The target was a CSD (cold-shock domain)-containing protein from Alphaproteobacteria: MENHEGTVKFFNAERGFGFITPDGGGADVFVHISAVQRSGFEVLEPDQRLAFQTLPDRFGKGPKAINLSLLDGSASAGAPARDSAPSGDDDQPDLGDYNPE

The starting binder was an antibody Fv: VH: DVQLQESGPSLVKPSQTLSLTCSVTGDSVGKRLWSWIRKFPGNRLEYMGFVTHTGSTFYNPSLKSRISITRDTSKNQYYLDLNSVTTEDTATYYCANFFLTYWGQGTLVTVSA VL: DIVLTQSPATLSVTPGNSVSLSCRASQSIEEDLHWYQQKSHESPRLLIKYANQLLSGIPSRFSGSGSGTDFTLSINSVETEDFGMYFCQQSLNLPRTFGGGTKLEIK

Here is the predicted structure of the unmutated complex.
């Protein structure tokens, strides 16, 4: 898996996918709603800055994004991933849901 | 903490529209994704759909021609409308957040003449 | 739609004994399988997310395992507050779907 940074091009929650434009050029990277949810996000917003990794997808589709997190400084701008639990929700949340101190 | 509460009629006649309200406290309806789920007699759960922070929606294809999920961010509420109901729509209806970690208490809606 | 088949439908157990509940998916759902408990007159409560990640505040006697199509919820030394319905739910594909449930009841 390769580590990347990039910017959300779009995300369509009804269709369940979107694309991230990687820094430094190259083809846009596909992201499925399941990877978004697993990373602790409800949705991605256009222009949102993310760190992510890529996995090879089925041949002919190019790589897909996984393990998404907000980049430094963007945590205060975007709508970070949702608390995943009622109260005691400190189990799974990614850094984008970090505890304030 | 996030709290959700369903409200609406408990009895609806066949062919009418079932309309429910979910009132949310502890979070903003306009900033999150919100779900409707129902549980039939016999304990079968069905995910009905969600509304996004922009107002776009996903509907379960089994319901797409009959279901509408909307919201009013100024009241911090979101809504379920299910058109043309039959007795098969008798169920307990729940509102919940997108991750299904916060649920309302549920409201039984009976469809009967 | 991805079908989740739970078995057994009903499981009778004496408190103190251990049980395992099964959830089988009609196609691979990777690890995107979640377990809920629903007691009488209550709403569902998330116990385990992503097959094996126990939520904070859930007793450690609950655990989950599996991936792909076969998943198990285990309860070690069942307590009286554990009786009720248990549902699995997948989030890999839309629409999200639930299993038919396993009723855990006192023997």
């Amino acid at each position: 898996m390769e580590n990347h940074e990039g910017t959300v091009k779009f995300f369509n929650a009804e269709r369940g996918f979107g694309f991230i434009t990687p820094d430094g050029g190259g083809a846009d990277v596909f992201v499925h709603i399941s990877a978004v949810q697993r990373s602790g996000f409800e949705v991605l917003e256009p222009d949102q800055r993310l760190a992510f990794q890529t996995l090879p997808d089925r041949f002919g589709k190019g790589p897909k994004a996984i393990n998404l997190s907000l980049l430094d400084g963007s945590a205060s701008a975007g709508a970070p991933a949702r608390d995943s639990a009622p109260s005691g929700d400190d189990d799974q949340p990614d850094l984008g849901d970090y505890n304030p101190e | 903490d996030v709290q959700l509460q369903e409200s609406g009629p408990s009895l609806v006649k066949p062919s009418q529209t079932l309309s429910l309200t979910c009132s949310v406290t502890g979070d903003s309806v306009g900033k999150r994704l919100w779900s409707w789920i129902r549980k039939f007699p016999g304990n079968r759960l069905e995910y009905m759909g969600f509304v996004t922070h922009t107002g776009s929606t996903f509907y379960n294809p089994s319901l797409k021609s009959r279901i509408s999920i909307t919201r009013d961010t100024s009241k911090n509420q979101y809504y379920l409308d299910l058109n043309s109901v039959t007795t098969e729509d008798t169920a307990t209806y729940y509102c919940a957040n997108f991750f299904l970690t916060y649920w309302g208490q549920g409201t039984l809606v009976t469809v009967s003449a | 739609d991805i079908v989740l088949t739970q078995s057994p439908a009903t499981l009778s157990v004496t408190p103190g004994n251990s049980v395992s509940l099964s959830c089988r998916a009609s196609q691979s759902i990777e690890e995107d399988l979640h377990w809920y408990q629903q007691k009488s007159h209550e709403s569902p409560r998330l116990l385990i997310k992503y097959a094996n990640q126990l939520l904070s505040g859930i007793p450690s006697r609950f655990s989950g395992s599996g991936s792909g199509t076969d998943f198990t919820l285990s309860i070690n030394s069942v307590e009286t507050e554990d009786f009720g319905m248990y549902f699995c739910q997948q989030s890999l594909n839309l629409p999200r779907t639930f299993g038919g449930g396993t009723k855990l009841e006192i023997k």

HC and LC mark the antibody's heavy and light chains, each numbered sequentially; residues without a chain label belong to the target. All structures and binding outcomes here were computed, and none was measured in the lab.

The site centered on the target's stretch from Gln37 to Glu45, where a helix runs into a loop. The LC faced Gln37 and Arg38 on the helix, while the HC gathered around Glu42 in the loop and also reached Gln37 and Ala13. Further contacts lay along the target's C-terminal tail.

The first mutant, HC F58Y, added a hydroxyl to a CDR-H2 ring that only grazed Glu14. It ranked about level with the starting design, which remained the parent. The tyrosine packed against Glu14 in a shifted pose, but the closer contact brought no evident benefit.

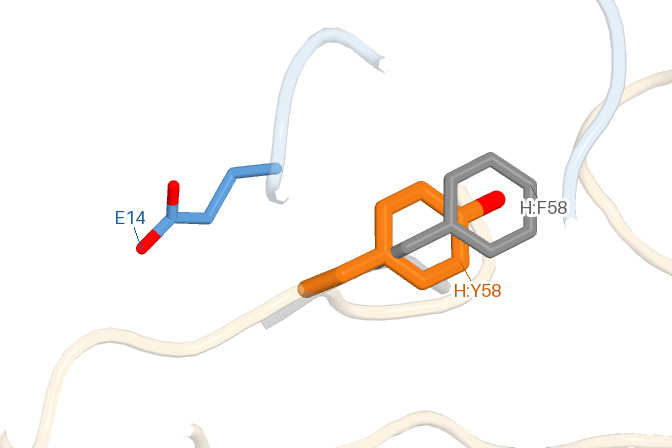
HC F58Y beside Glu14, with the old side chain in gray, the new one in orange and target residues in blue. These views use one predicted model apiece and draw its polar contacts as dashes; the text counts only contacts that most of the models share.

LC L55V shortened a CDR-L2 leucine that rested on Ala85 in the tail. The calculation had no real preference, and the leucine stayed. Valine made no lasting contact with the target, suggesting that the Ala85 contact was worth little.

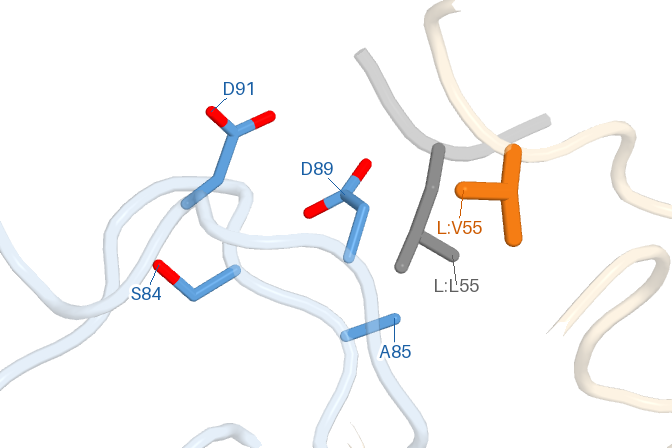
LC L55V with Ser84, Ala85, Asp89 and Asp91.

In CDR-H3, HC T101D put a negative charge where threonine lay against Ser84. The ranking hardly moved, so the parent stood. The aspartate had no stable partner, and although LC Glu30 gained a salt bridge to Arg38 as the pose shifted, the exchange yielded no net advantage.

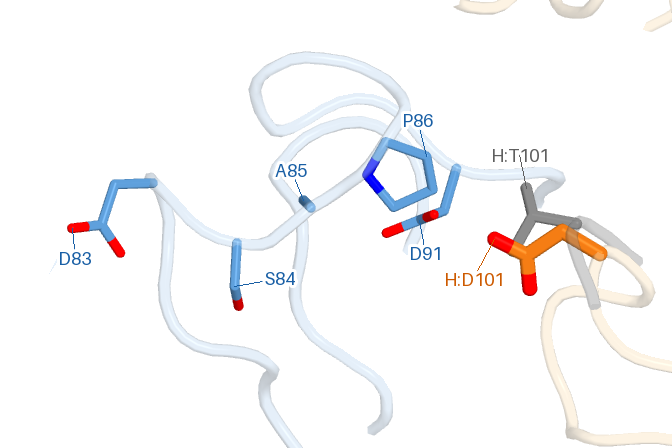
HC T101D with Asp83, Ser84, Ala85, Pro86 and Asp91.

LC K49Y replaced a framework lysine that packed against the target's Gln92. This mutant was strongly disfavored and was dropped. It could not be placed on the target with confidence, leaving the cause uncertain; a flexible, positive side chain may suit the acidic tail better than a rigid ring.

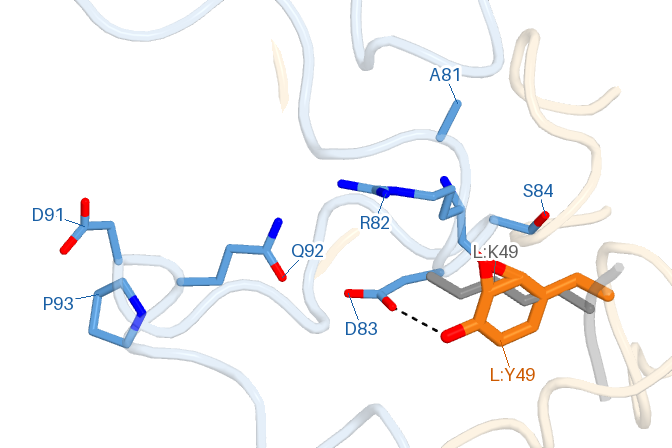
LC K49Y among tail residues including Asp83, Asp91 and Gln92.

Next came LC S91K, at a CDR-L3 serine that lightly brushed Ser34 and Gln37. It was predicted to bind more weakly, and serine was retained. Lysine made the same faint contacts in an altered pose. Those contacts did not explain the loss, though a long, positive side chain might be awkward so close to the helix bearing Arg38.

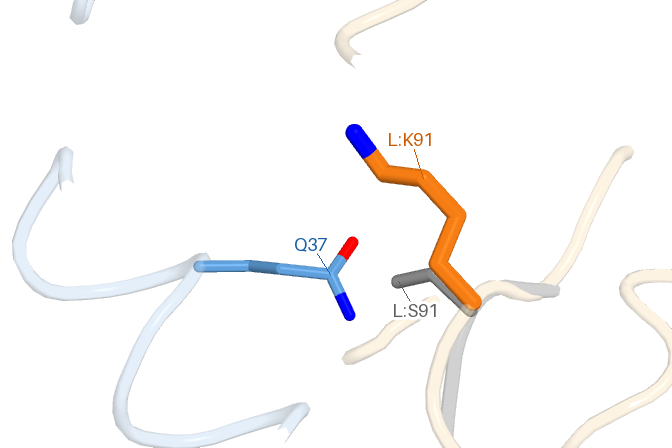
LC S91K near Gln37, with the parent superimposed on the mutant's pose.

LC Y50R changed a CDR-L2 tyrosine that lay against Arg38 and hydrogen-bonded to its backbone. The modelled interface deteriorated, and the substitution was discarded. The new arginine still touched Arg38, but it lost the hydrogen bond and brought like charges together. Repulsion probably contributed, and a new salt bridge from LC Glu30 to Arg38 did not make up the difference.

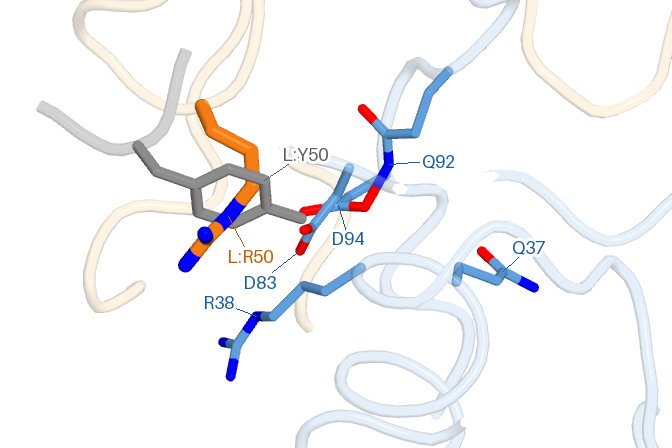
LC Y50R with Gln37, Arg38 and nearby tail residues.

LC Asp32, in CDR-L1, formed a salt bridge with Arg38, and LC D32W exchanged it for a large aromatic residue. The mutant ranked far worse and was set aside. No reliable binding arrangement emerged, so either the lost charge or the added bulk could have been responsible.

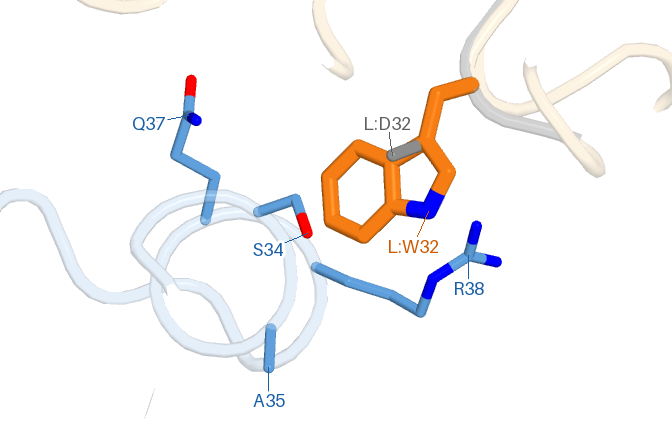
LC D32W overlaid on the parent's pose, with Ser34, Ala35, Gln37 and Arg38.

LC D32Q replaced the same salt-bridging aspartate with a polar but neutral amide. The calculation heavily disfavored this too, and the aspartate stayed. Again the pose was too uncertain to interpret. Since glutamine is much smaller than tryptophan, the simplest inference from both mutants was that Arg38 needed a negative partner here.

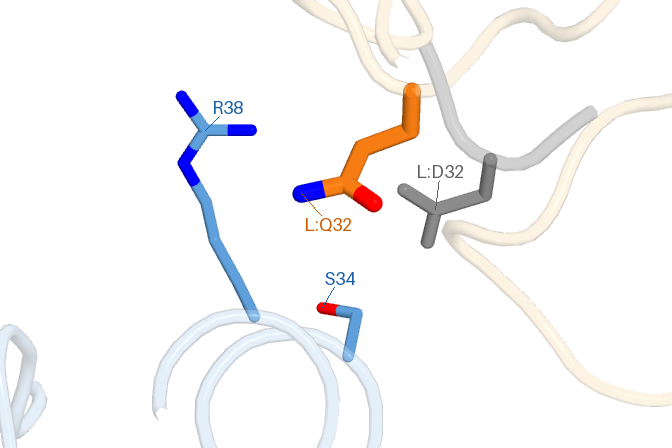
LC D32Q with Ser34 and Arg38.

LC L92Q altered a CDR-L3 leucine in glancing contact with His32 and Ser34. The mutant was predicted to bind more tightly and became the parent. The glutamine skimmed those residues and Arg38, while the pose moved and LC Tyr50 lost its hydrogen bond to the Arg38 backbone. The contacts offered no clear explanation, although an amide plausibly suited this polar patch better than a hydrocarbon did.

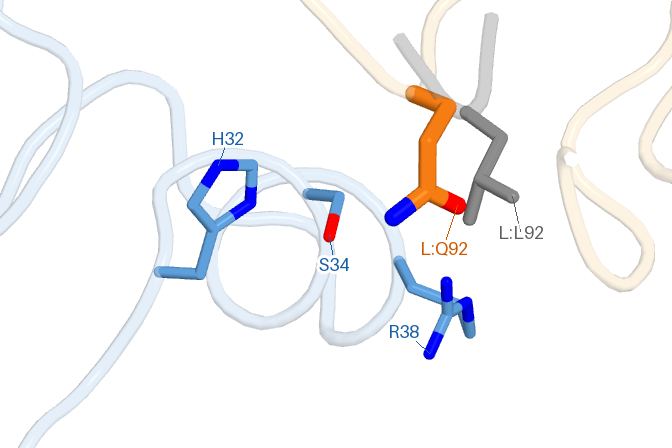
LC L92Q with His32, Ser34 and Arg38.

On that new background, HC F98R swapped out a CDR-H3 phenylalanine that packed against Gln37 and Glu42. The modelled interface deteriorated sharply, and the phenylalanine was kept. The prediction gave no trustworthy pose. Arginine could in principle pair with Glu42, but this spot seemed to depend on the flat, uncharged surface of the ring.

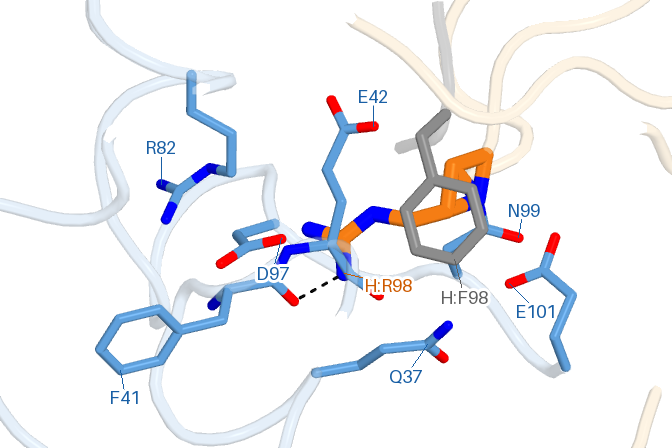
HC F98R with surrounding residues including Gln37, Phe41 and Glu42.

HC R32K kept the charge of a CDR-H1 arginine that, in this parent, leaned on Glu42 and hydrogen-bonded to the backbone of Ala79. It ranked worse and went no further. Lysine preserved the Glu42 packing in a shifted pose but not the bond to Ala79, which suggested that arginine's reach and hydrogen-bonding head mattered beyond its charge.

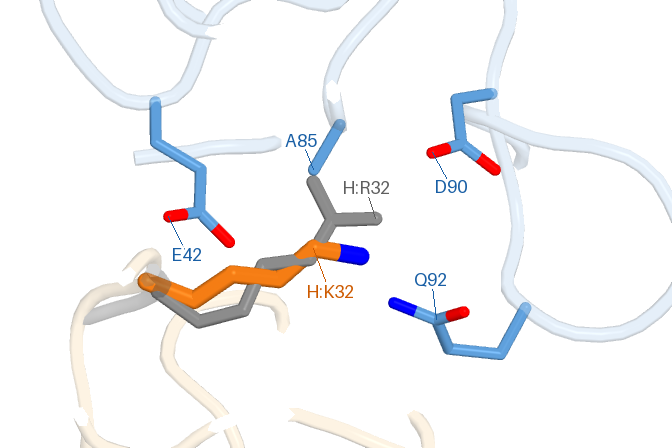
HC R32K with Glu42, Ala85, Asp90 and Gln92, the parent superimposed on the mutant's pose.

HC F58V put a small, branched side chain in place of the ring at the fringe of Glu14. Predicted binding was essentially unchanged, as was the choice of parent. Valine settled against Ala13 and Glu14, while HC His53 came away from Val43. With phenylalanine, tyrosine and valine all faring similarly, this position appeared tolerant.

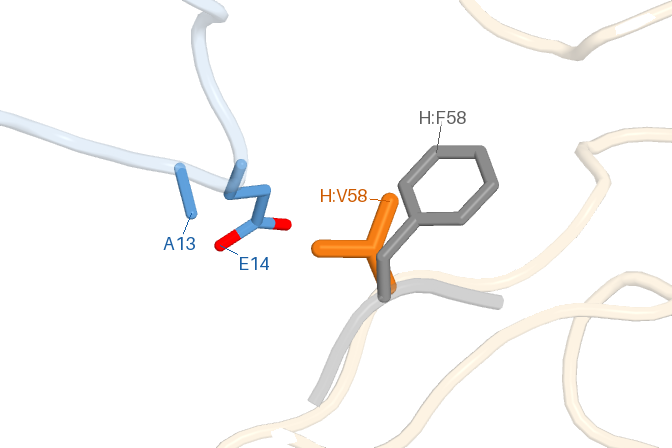
HC F58V with Ala13 and Glu14.

HC L33S trimmed a CDR-H1 leucine that packed against Glu42 and Val43 and made a backbone hydrogen bond to Glu42. The calculation favored it, and it was carried forward as the parent. Serine kept the backbone bond and the Glu42 packing, and added a side-chain hydrogen bond to Glu42. As the pose adjusted, HC Thr52 replaced HC His53 against Val43, LC Leu94 met Ile33, and LC Glu30 lost a salt bridge to Lys64. A small hydroxyl-bearing residue likely suited the carboxylate, though the wider rearrangement may also have helped.

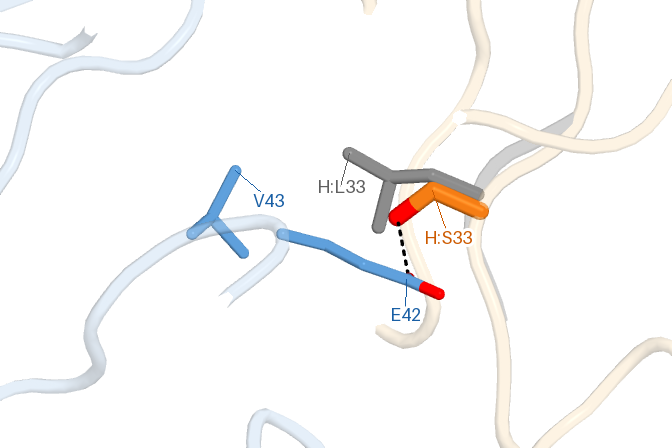
HC L33S with Glu42 and Val43.

HC S33N then placed a larger polar group where the serine was bonded to Glu42. Weaker binding was predicted, so serine remained. Asparagine made the same kinds of contact with Glu42, but the pose shifted and HC His53 lost its packing against Ala77. Hydrogen bonding alone therefore seemed insufficient; serine's advantage over both leucine and asparagine may have been its small size.

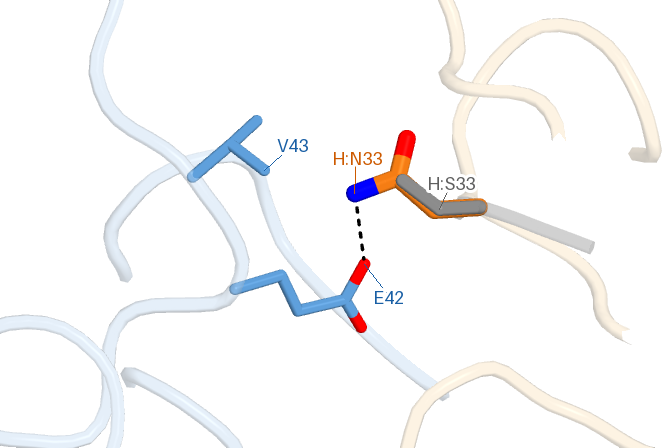
HC S33N with Glu42 and Val43.

HC T101Y revisited the CDR-H3 threonine, which by now only just reached Pro86. The modelled interface was neither better nor worse, and the substitution was not adopted. Tyrosine packed against Pro93, another change in tail contacts that apparently counted for little.

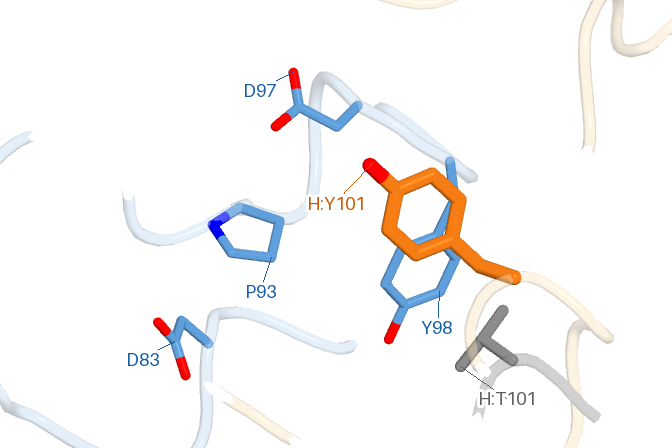
HC T101Y with Asp83, Pro93, Asp97 and Tyr98.

HC K31R exchanged one positive residue for another at a CDR-H1 position in marginal contact with Ala77. It ranked alongside the parent, which was kept. Despite a shift in pose, arginine touched Ala77 just as lightly, consistent with a position at the edge of the interface.

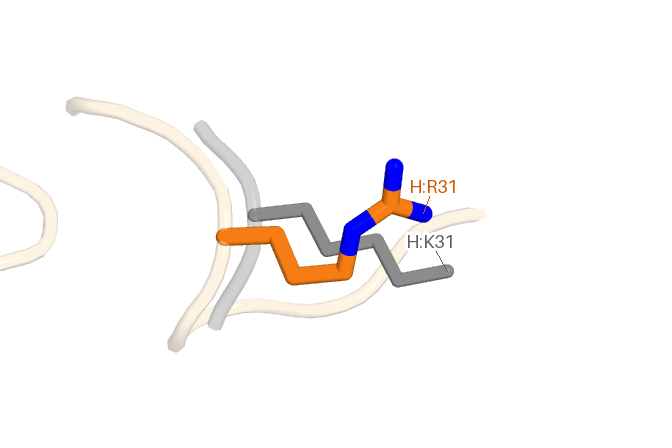
HC K31R, with no target residue near enough to be drawn.

The best design overall was HC L33S + LC L92Q: VH: DVQLQESGPSLVKPSQTLSLTCSVTGDSVGKRSWSWIRKFPGNRLEYMGFVTHTGSTFYNPSLKSRISITRDTSKNQYYLDLNSVTTEDTATYYCANFFLTYWGQGTLVTVSA VL: DIVLTQSPATLSVTPGNSVSLSCRASQSIEEDLHWYQQKSHESPRLLIKYANQLLSGIPSRFSGSGSGTDFTLSINSVETEDFGMYFCQQSQNLPRTFGGGTKLEIK

It ranked far better than the starting design, although its interface was predicted with only moderate confidence. In this final model, LC Gln92 hydrogen-bonded to Ser34, a contact not seen when the substitution was first made.

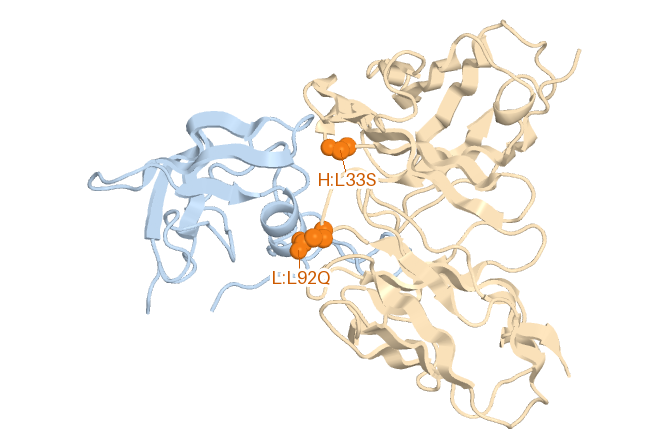
The final complex, with the target in pale blue, the binder in pale orange and the substituted side chains as orange spheres.

Taken together, the predictions favored a binder that held both the helix and the loop after it. At the helix, that meant a negative LC Asp32 and an uncharged aromatic LC Tyr50 against Arg38, with a polar LC Gln92 beside Ser34. At the loop, it meant surrounding Glu42 with a small hydrogen-bonding HC Ser33, the ring of HC Phe98, and HC Arg32, which also reached the Ala79 backbone. HC Phe99 against Gln37, Gly40 and Glu42, HC His53 at Glu45 and LC Arg96 at Gln37 also contributed contacts, but were never varied.

The predictions went most strongly against replacing LC Asp32 with a neutral residue, HC Phe98 with arginine, or LC Lys49 with tyrosine. They also disfavored positive side chains at LC positions 50 and 91 near the helix, lysine at HC position 32, and the larger residues tried at HC position 33. The substitutions at HC positions 31, 58 and 101 and LC position 55 made little difference, so the calculation left the most freedom at those peripheral sites.